Side-chain changes in a minibinder for multidrug-efflux transporter 1 regulator

The target is the bacterial multidrug-efflux transporter 1 regulator.

Target sequence: MYRIGLFSKITKVTVKALRFYEEQGLLQPEYVDSINGYRYYSSTQLPQTFKIVSLRQCGFSIPEIRAVLLCPLS

Starting binder sequence: MTRGERFVAQAANFFRPYDKDVAALPEKQDKEEGARLIEEYKRLKEEYKRQVAAGGIKDPKAFRKKMLRWLLKLTRFLAEN

In silico complex, binder last:
Amino acid sequence: MYRIGLFSKITKVTVKALRFYEEQGLLQPEYVDSINGYRYYSSTQLPQTFKIVSLRQCGFSIPEIRAVLLCPLS
Amino acid sequence: MTRGERFVAQAANFFRPYDKDVAALPEKQDKEEGARLIEEYKRLKEEYKRQVAAGGIKDPKAFRKKMLRWLLKLTRFLAEN
Repeated sequence: MYRIGLFSKITKVTVKALRFYEEQGLLQPEYVDSINGYRYYSSTQLPQTFKIVSLRQCGFSIPEIRAVLLCPLS
Repeated sequence: MTRGERFVAQAANFFRPYDKDVAALPEKQDKEEGARLIEEYKRLKEEYKRQVAAGGIKDPKAFRKKMLRWLLKLTRFLAEN
């Protein structure tokens, strides 16, 4: 498990962008500590993180990325 | 750097994260749709390579729409299979 600061360094995604992805429903932390509110990510989230980055670099909008990654029927 | 050249440099990273998903499609239950998705992916990669070799993506907005259409089909297929 990685706190958001370390996950940011590993992925080269800013903390601000990671919080933005959470707010937009693109990438949720693995868990949030109920006492201190700290966000934790796992290595299993790396593939989705890199997909978000790649799609944003290609100019896809946040709604388009959400549709591609988070199919409404599972 | 033009918008088309910037898109070409960035779109090289589009295919890499999906190579594993595409490699897994033959293992899925719906073999016919899986095969269609693989062929469409290959055609996208070939079109990308051809246009890059020719000096850049001619119409990046149109190419991005093709990418999105394929991505949505893939997402639905994976959710159903």

All structures and binding effects here are model predictions, and experiments might show something different.

The first step changes P to V at position 17, in the binder's first helix, and the predicted effect is strongly positive. Both residues rest against target K51, and binder N13 loses a backbone hydrogen bond to target S54, so the contacts do not explain the gain. Proline disrupts helices, and removing it may steady this one. V17 is carried forward in the parent, the design on which the next change is made.

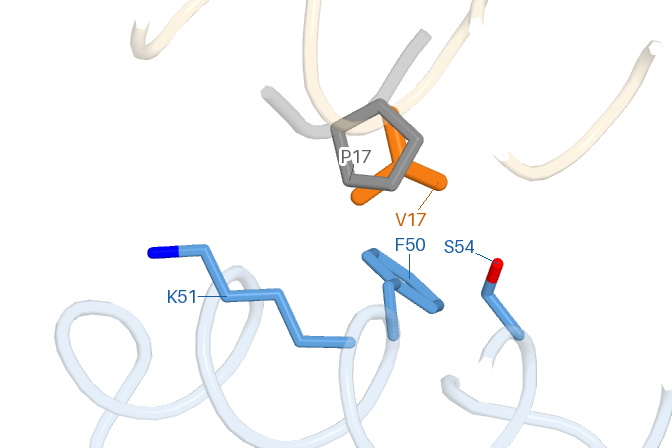
P to V at position 17 near target F50, K51 and S54, with the old side chain gray, the new one orange and target residues blue. Here and below, any dashes link polar atoms that lie close in one sampled model; some don't hold up in repeat predictions, and the text doesn't count them.

Changing L to I at position 72, in the binder's third helix, is predicted to be strongly deleterious. Leucine lies against target A67 and V68, whereas isoleucine only grazes V68. The two are the same size, so branching closer to the backbone probably spoils the fit. L72 stays.

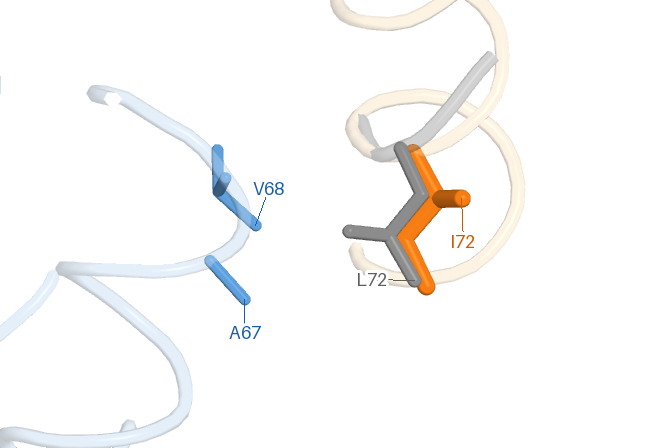
L to I at position 72, with target A67 and V68.

V to W at position 17 has a negative predicted effect. Tryptophan contacts target F50 instead of K51, while binder N13 loses a hydrogen bond to target Q57 and binder M67 loses contact with target C58. The bulky ring may displace its surroundings, and the parent keeps valine.

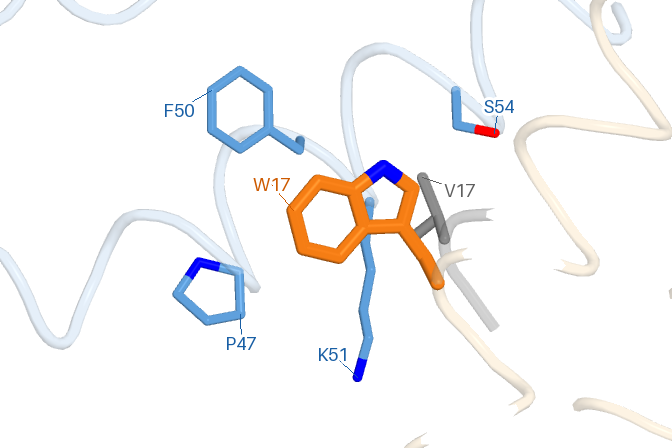
V to W at position 17, with target P47, F50, K51 and S54.

For L to F at position 71, in the third helix, the predicted effect is strongly negative. Leucine nestles against the hydrophobic target residues F60 and V68. The variant cannot be placed reliably on the target, so crowding by the rigid ring is only a possible explanation. The change is dropped.

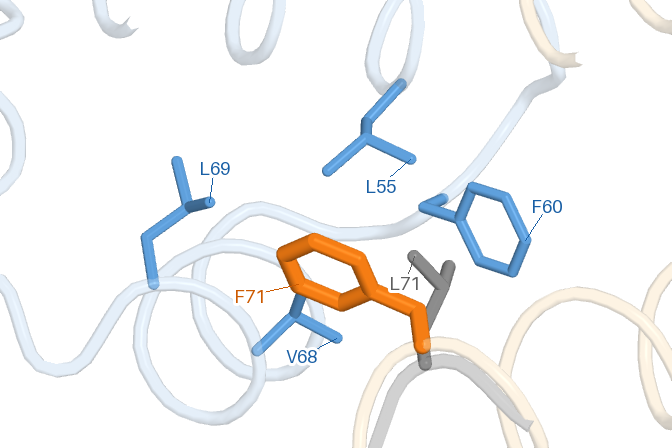
L to F at position 71, overlaid on the parent's pose, with target L55, F60, V68 and L69.

R to K at position 64, also in the third helix, is predicted to be neutral. Arginine hydrogen-bonds to the backbone of target C58 and lies along the loop residues G59 and F60. Lysine, another long, positively charged donor, preserves these interactions and adds a bond to the G59 backbone and packing against C58, though binder M67 loses its C58 contact. With no clear gain, R64 stays.

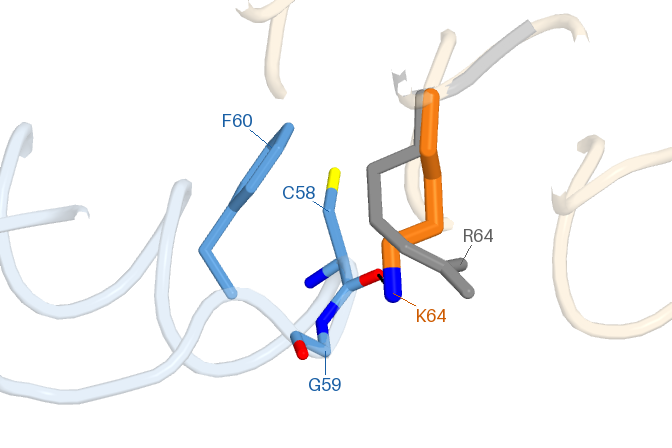
R to K at position 64, with target C58, G59 and F60.

In the first helix, Q to N at position 10 is predicted to be beneficial. Both amides touch target Q57 and hydrogen-bond to its backbone, and asparagine gives up a contact with target C58. No new contact explains the gain, but a shorter side chain may sacrifice less freedom in making the bond. N10 joins V17 in the parent.

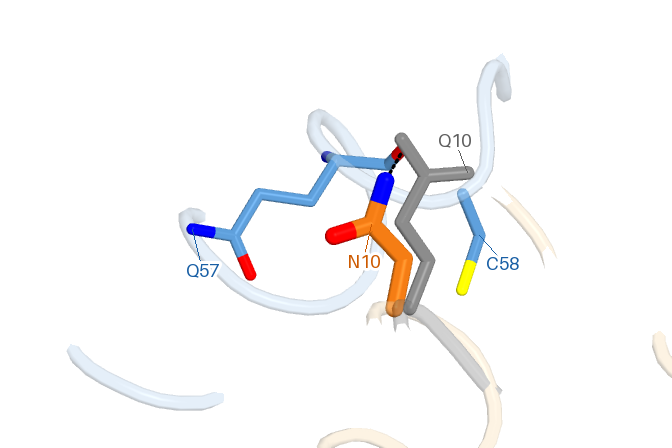
Q to N at position 10, with target Q57 and C58.

The next step, R to M at position 64, has a strongly negative predicted effect and is discarded. No dependable bound arrangement emerges. Methionine is long and flexible, but its uncharged side chain cannot donate the hydrogen bond that arginine and lysine make to the target C58 backbone, which may be the cause.

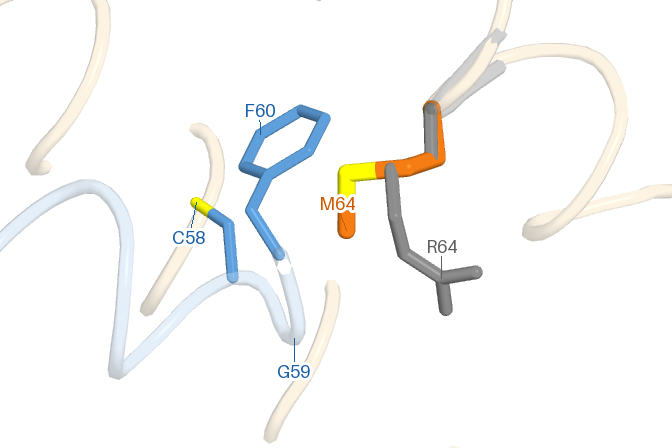
R to M at position 64, overlaid on the parent's pose, with target C58, G59 and F60.

L to R at position 71 is predicted to be highly deleterious. The variant's position on the target is uncertain, but putting a charge where leucine meets target F60 and V68 would probably be costly. The parent keeps L71.

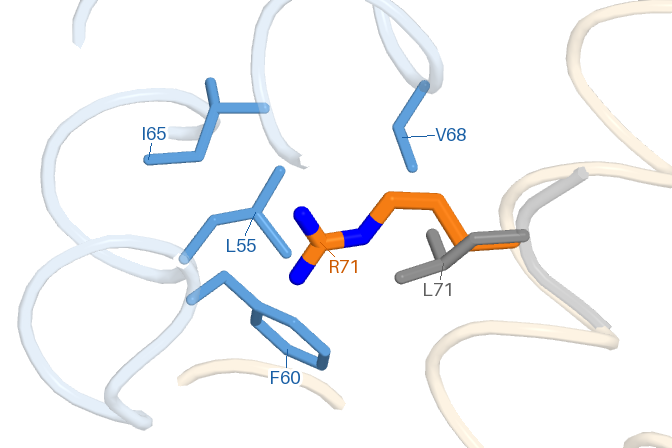
L to R at position 71, overlaid on the parent's pose, with target L55, F60, I65 and V68.

With R to L at position 64, the predicted effect is strongly negative, and arginine remains. The modelled complex is too uncertain to read contacts from. Like methionine, leucine offers the target C58 backbone no side-chain donor, suggesting that hydrogen bonding, positive charge or both matter here.

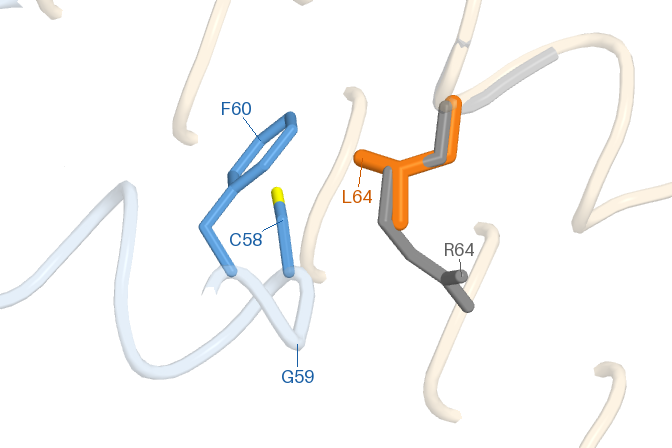
R to L at position 64, overlaid on the parent's pose, with target C58, G59 and F60.

F to Q at position 14, in the first helix, is predicted to be deleterious. Phenylalanine leans on target L55, whereas glutamine hydrogen-bonds to target S54 and touches S54 and C58. Binder M67 also loses contact with target C58 and F60. The new bond apparently does not make up for the disturbed packing, and F14 stays.

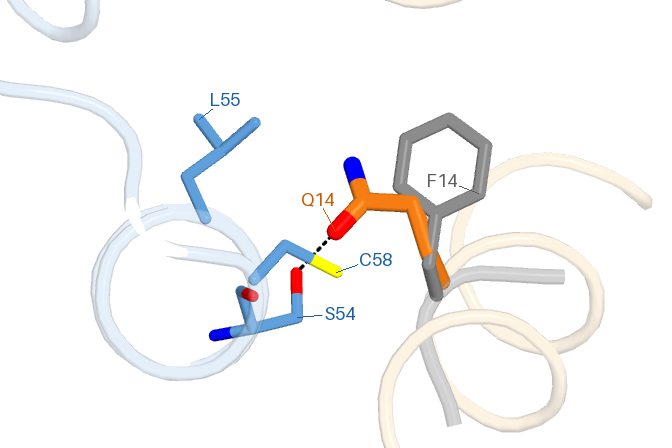
F to Q at position 14, with target S54, L55 and C58.

In the third helix, L to R at position 68 has a strongly negative predicted effect. Leucine sits against target F60 and E64. Arginine retains only F60 and forms no salt bridge with E64, so the site seems to favor nonpolar packing despite the nearby acid. L68 is retained.

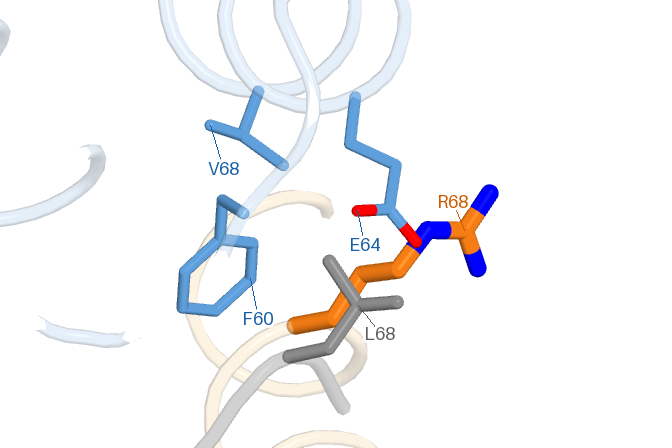
L to R at position 68, with target F60, E64 and V68.

V to Y at position 17 is predicted to be strongly deleterious and is set aside. Like tryptophan, tyrosine trades contact with target K51 for F50, again suggesting that a large ring fits poorly here.

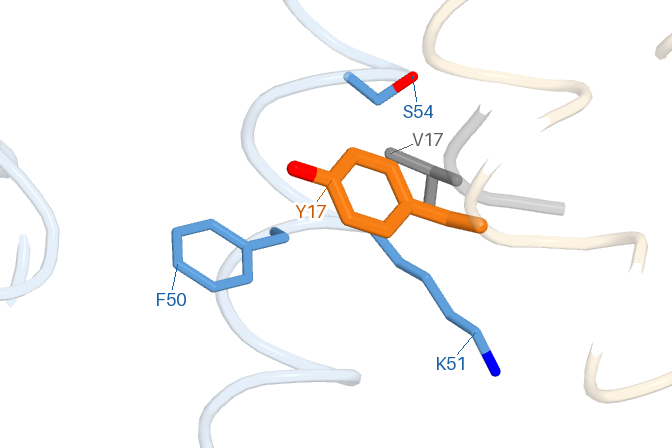
V to Y at position 17, with target F50, K51 and S54.

Changing L to V at position 71 has a large negative predicted effect. Valine still meets target V68, but neither it nor binder M67 reaches target F60. Leucine stays, and since larger, charged and smaller replacements all fare badly, both shape and hydrophobicity appear to count.

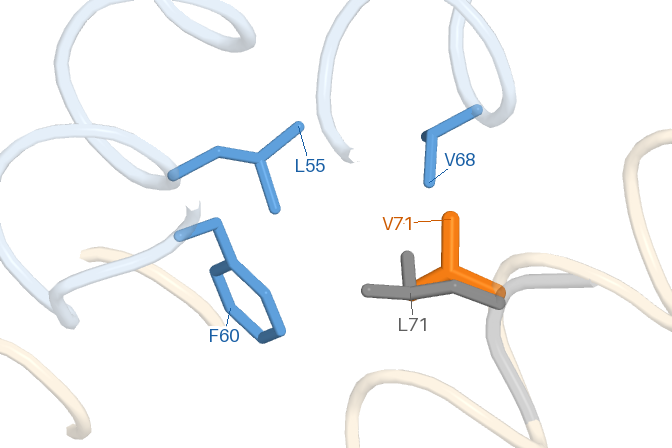
L to V at position 71, with target L55, F60 and V68.

For A to V at position 11, in the first helix, the predicted effect is positive. Either residue only brushes target C58, but binder F7 gains a contact with C58 that the parent lacks. The benefit may be indirect, with valine supporting the ring one helical turn away. The parent now carries N10, V11 and V17.

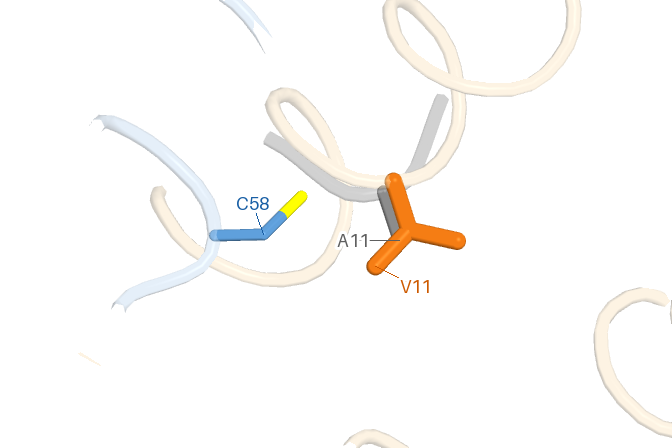
A to V at position 11, with target C58.

F to V at position 7, in the same helix, is predicted to be neutral. Phenylalanine rests on target C58, while valine makes no lasting contact with the target. That contact thus seems dispensable, which weakens it as an explanation of the previous step. The parent keeps F7.

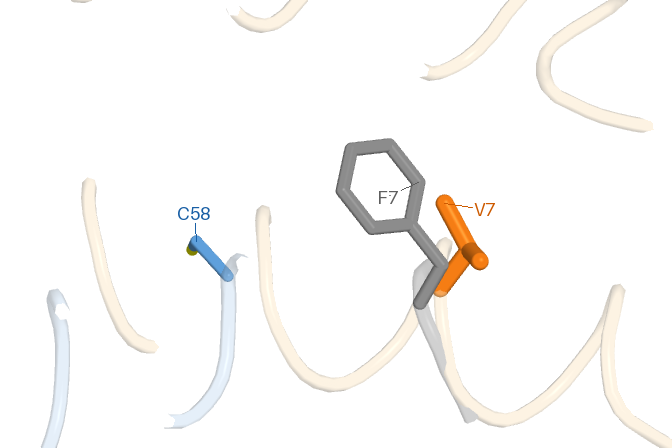
F to V at position 7, with target C58.

Changing F to S at position 14 is predicted to be neutral and is not adopted. Packing against target L55 gives way to glancing contacts with S54, L55 and C58, and binder N10 gains contact with target C58 as binder M67 loses it. The ring appears unnecessary in this parent, so its removal alone may not explain glutamine's penalty.

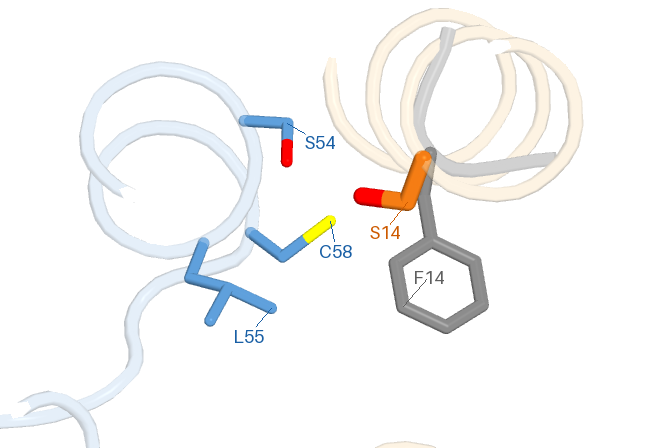
F to S at position 14, with target S54, L55 and C58.

V to H at position 17 has a negative predicted effect. In this parent valine touches both target F50 and K51, while histidine keeps only F50, as the other rings did. A new contact between binder N10 and target C58 apparently does not compensate, and V17 stays.

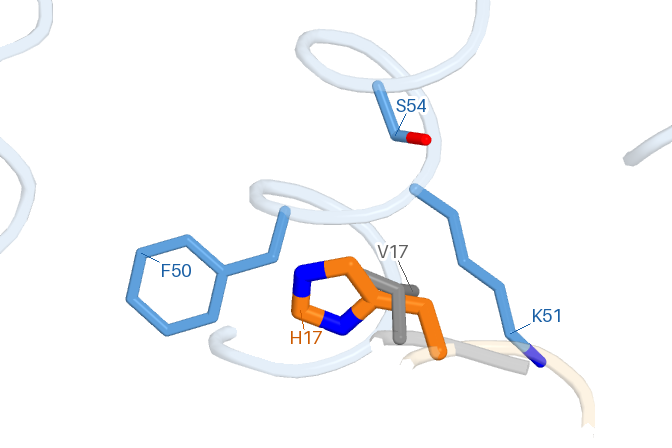
V to H at position 17, with target F50, K51 and S54.

N to L at position 10 is predicted to be deleterious. Leucine is similar in size and still lies against target Q57, but its side chain cannot hydrogen-bond to that residue's backbone. The missing bond is the likely cost, and N10 is kept.

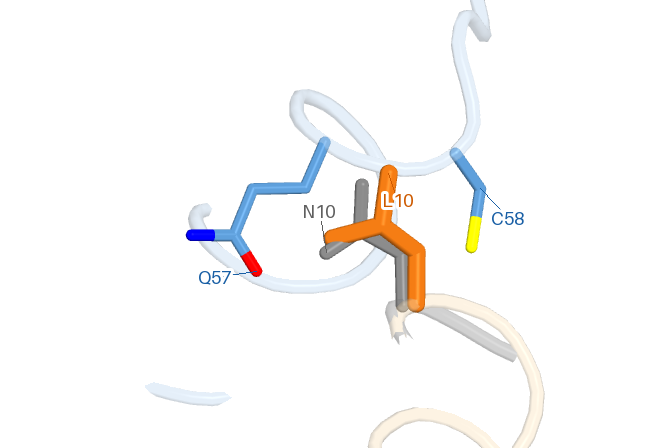
N to L at position 10, with target Q57 and C58.

V to W at position 17, now in the parent carrying N10 and V11, again has a negative predicted effect. Tryptophan holds target F50 but loses K51, so the intervening changes do not seem to have made room for it. Valine remains.

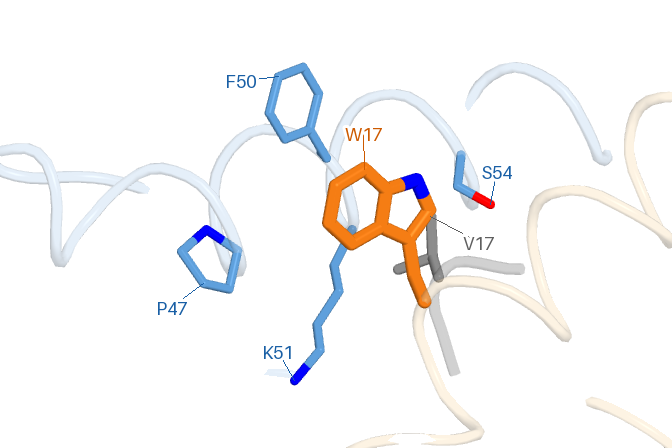
V to W at position 17, with target P47, F50, K51 and S54.

The best design combines Q to N at position 10, A to V at position 11 and P to V at position 17. Relative to the start, the predicted effect is strongly positive, and the interface is modelled with confidence.

Final binder sequence: MTRGERFVANVANFFRVYDKDVAALPEKQDKEEGARLIEEYKRLKEEYKRQVAAGGIKDPKAFRKKMLRWLLKLTRFLAEN

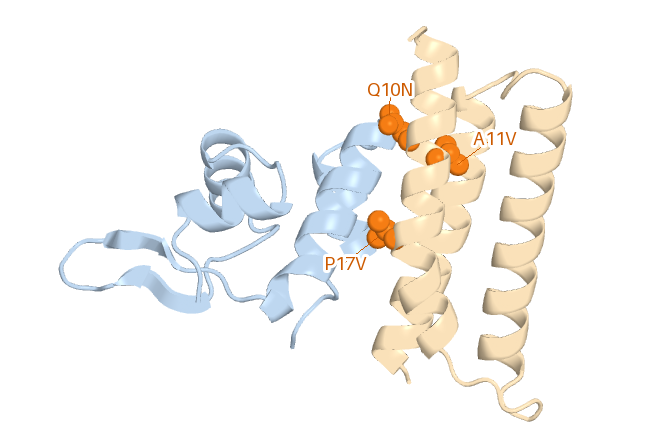
The final complex, with the target pale blue, the binder pale orange and side chains that differ from the start as orange spheres.

Against this target, the predictions favor a closely fitted third helix, with binder leucines at 68, 71 and 72 covering target F60, E64, A67 and V68. Avoid arginine at 68 or 71, and even hydrophobic substitutes such as phenylalanine or valine at 71 and isoleucine at 72. Binder position 64 favors arginine or lysine, which can hydrogen-bond to the target C58 backbone, over methionine or leucine.

On the binder's first helix, the predictions favor a short amide at 10 bonded to the target Q57 backbone, valine over alanine at 11, and compact valine at 17 against target F50 and K51. Avoid leucine at 10, glutamine at 14, and proline or aromatic rings at 17. Position 7 tolerates valine and position 14 serine. The remaining modelled contacts are untested by any change: binder Y18 with target K51, binder D21 in a salt bridge to that lysine, binder M67 with target C58 and F60, binder T75 hydrogen-bonded to the target V68 backbone, and binder A79 with target C71.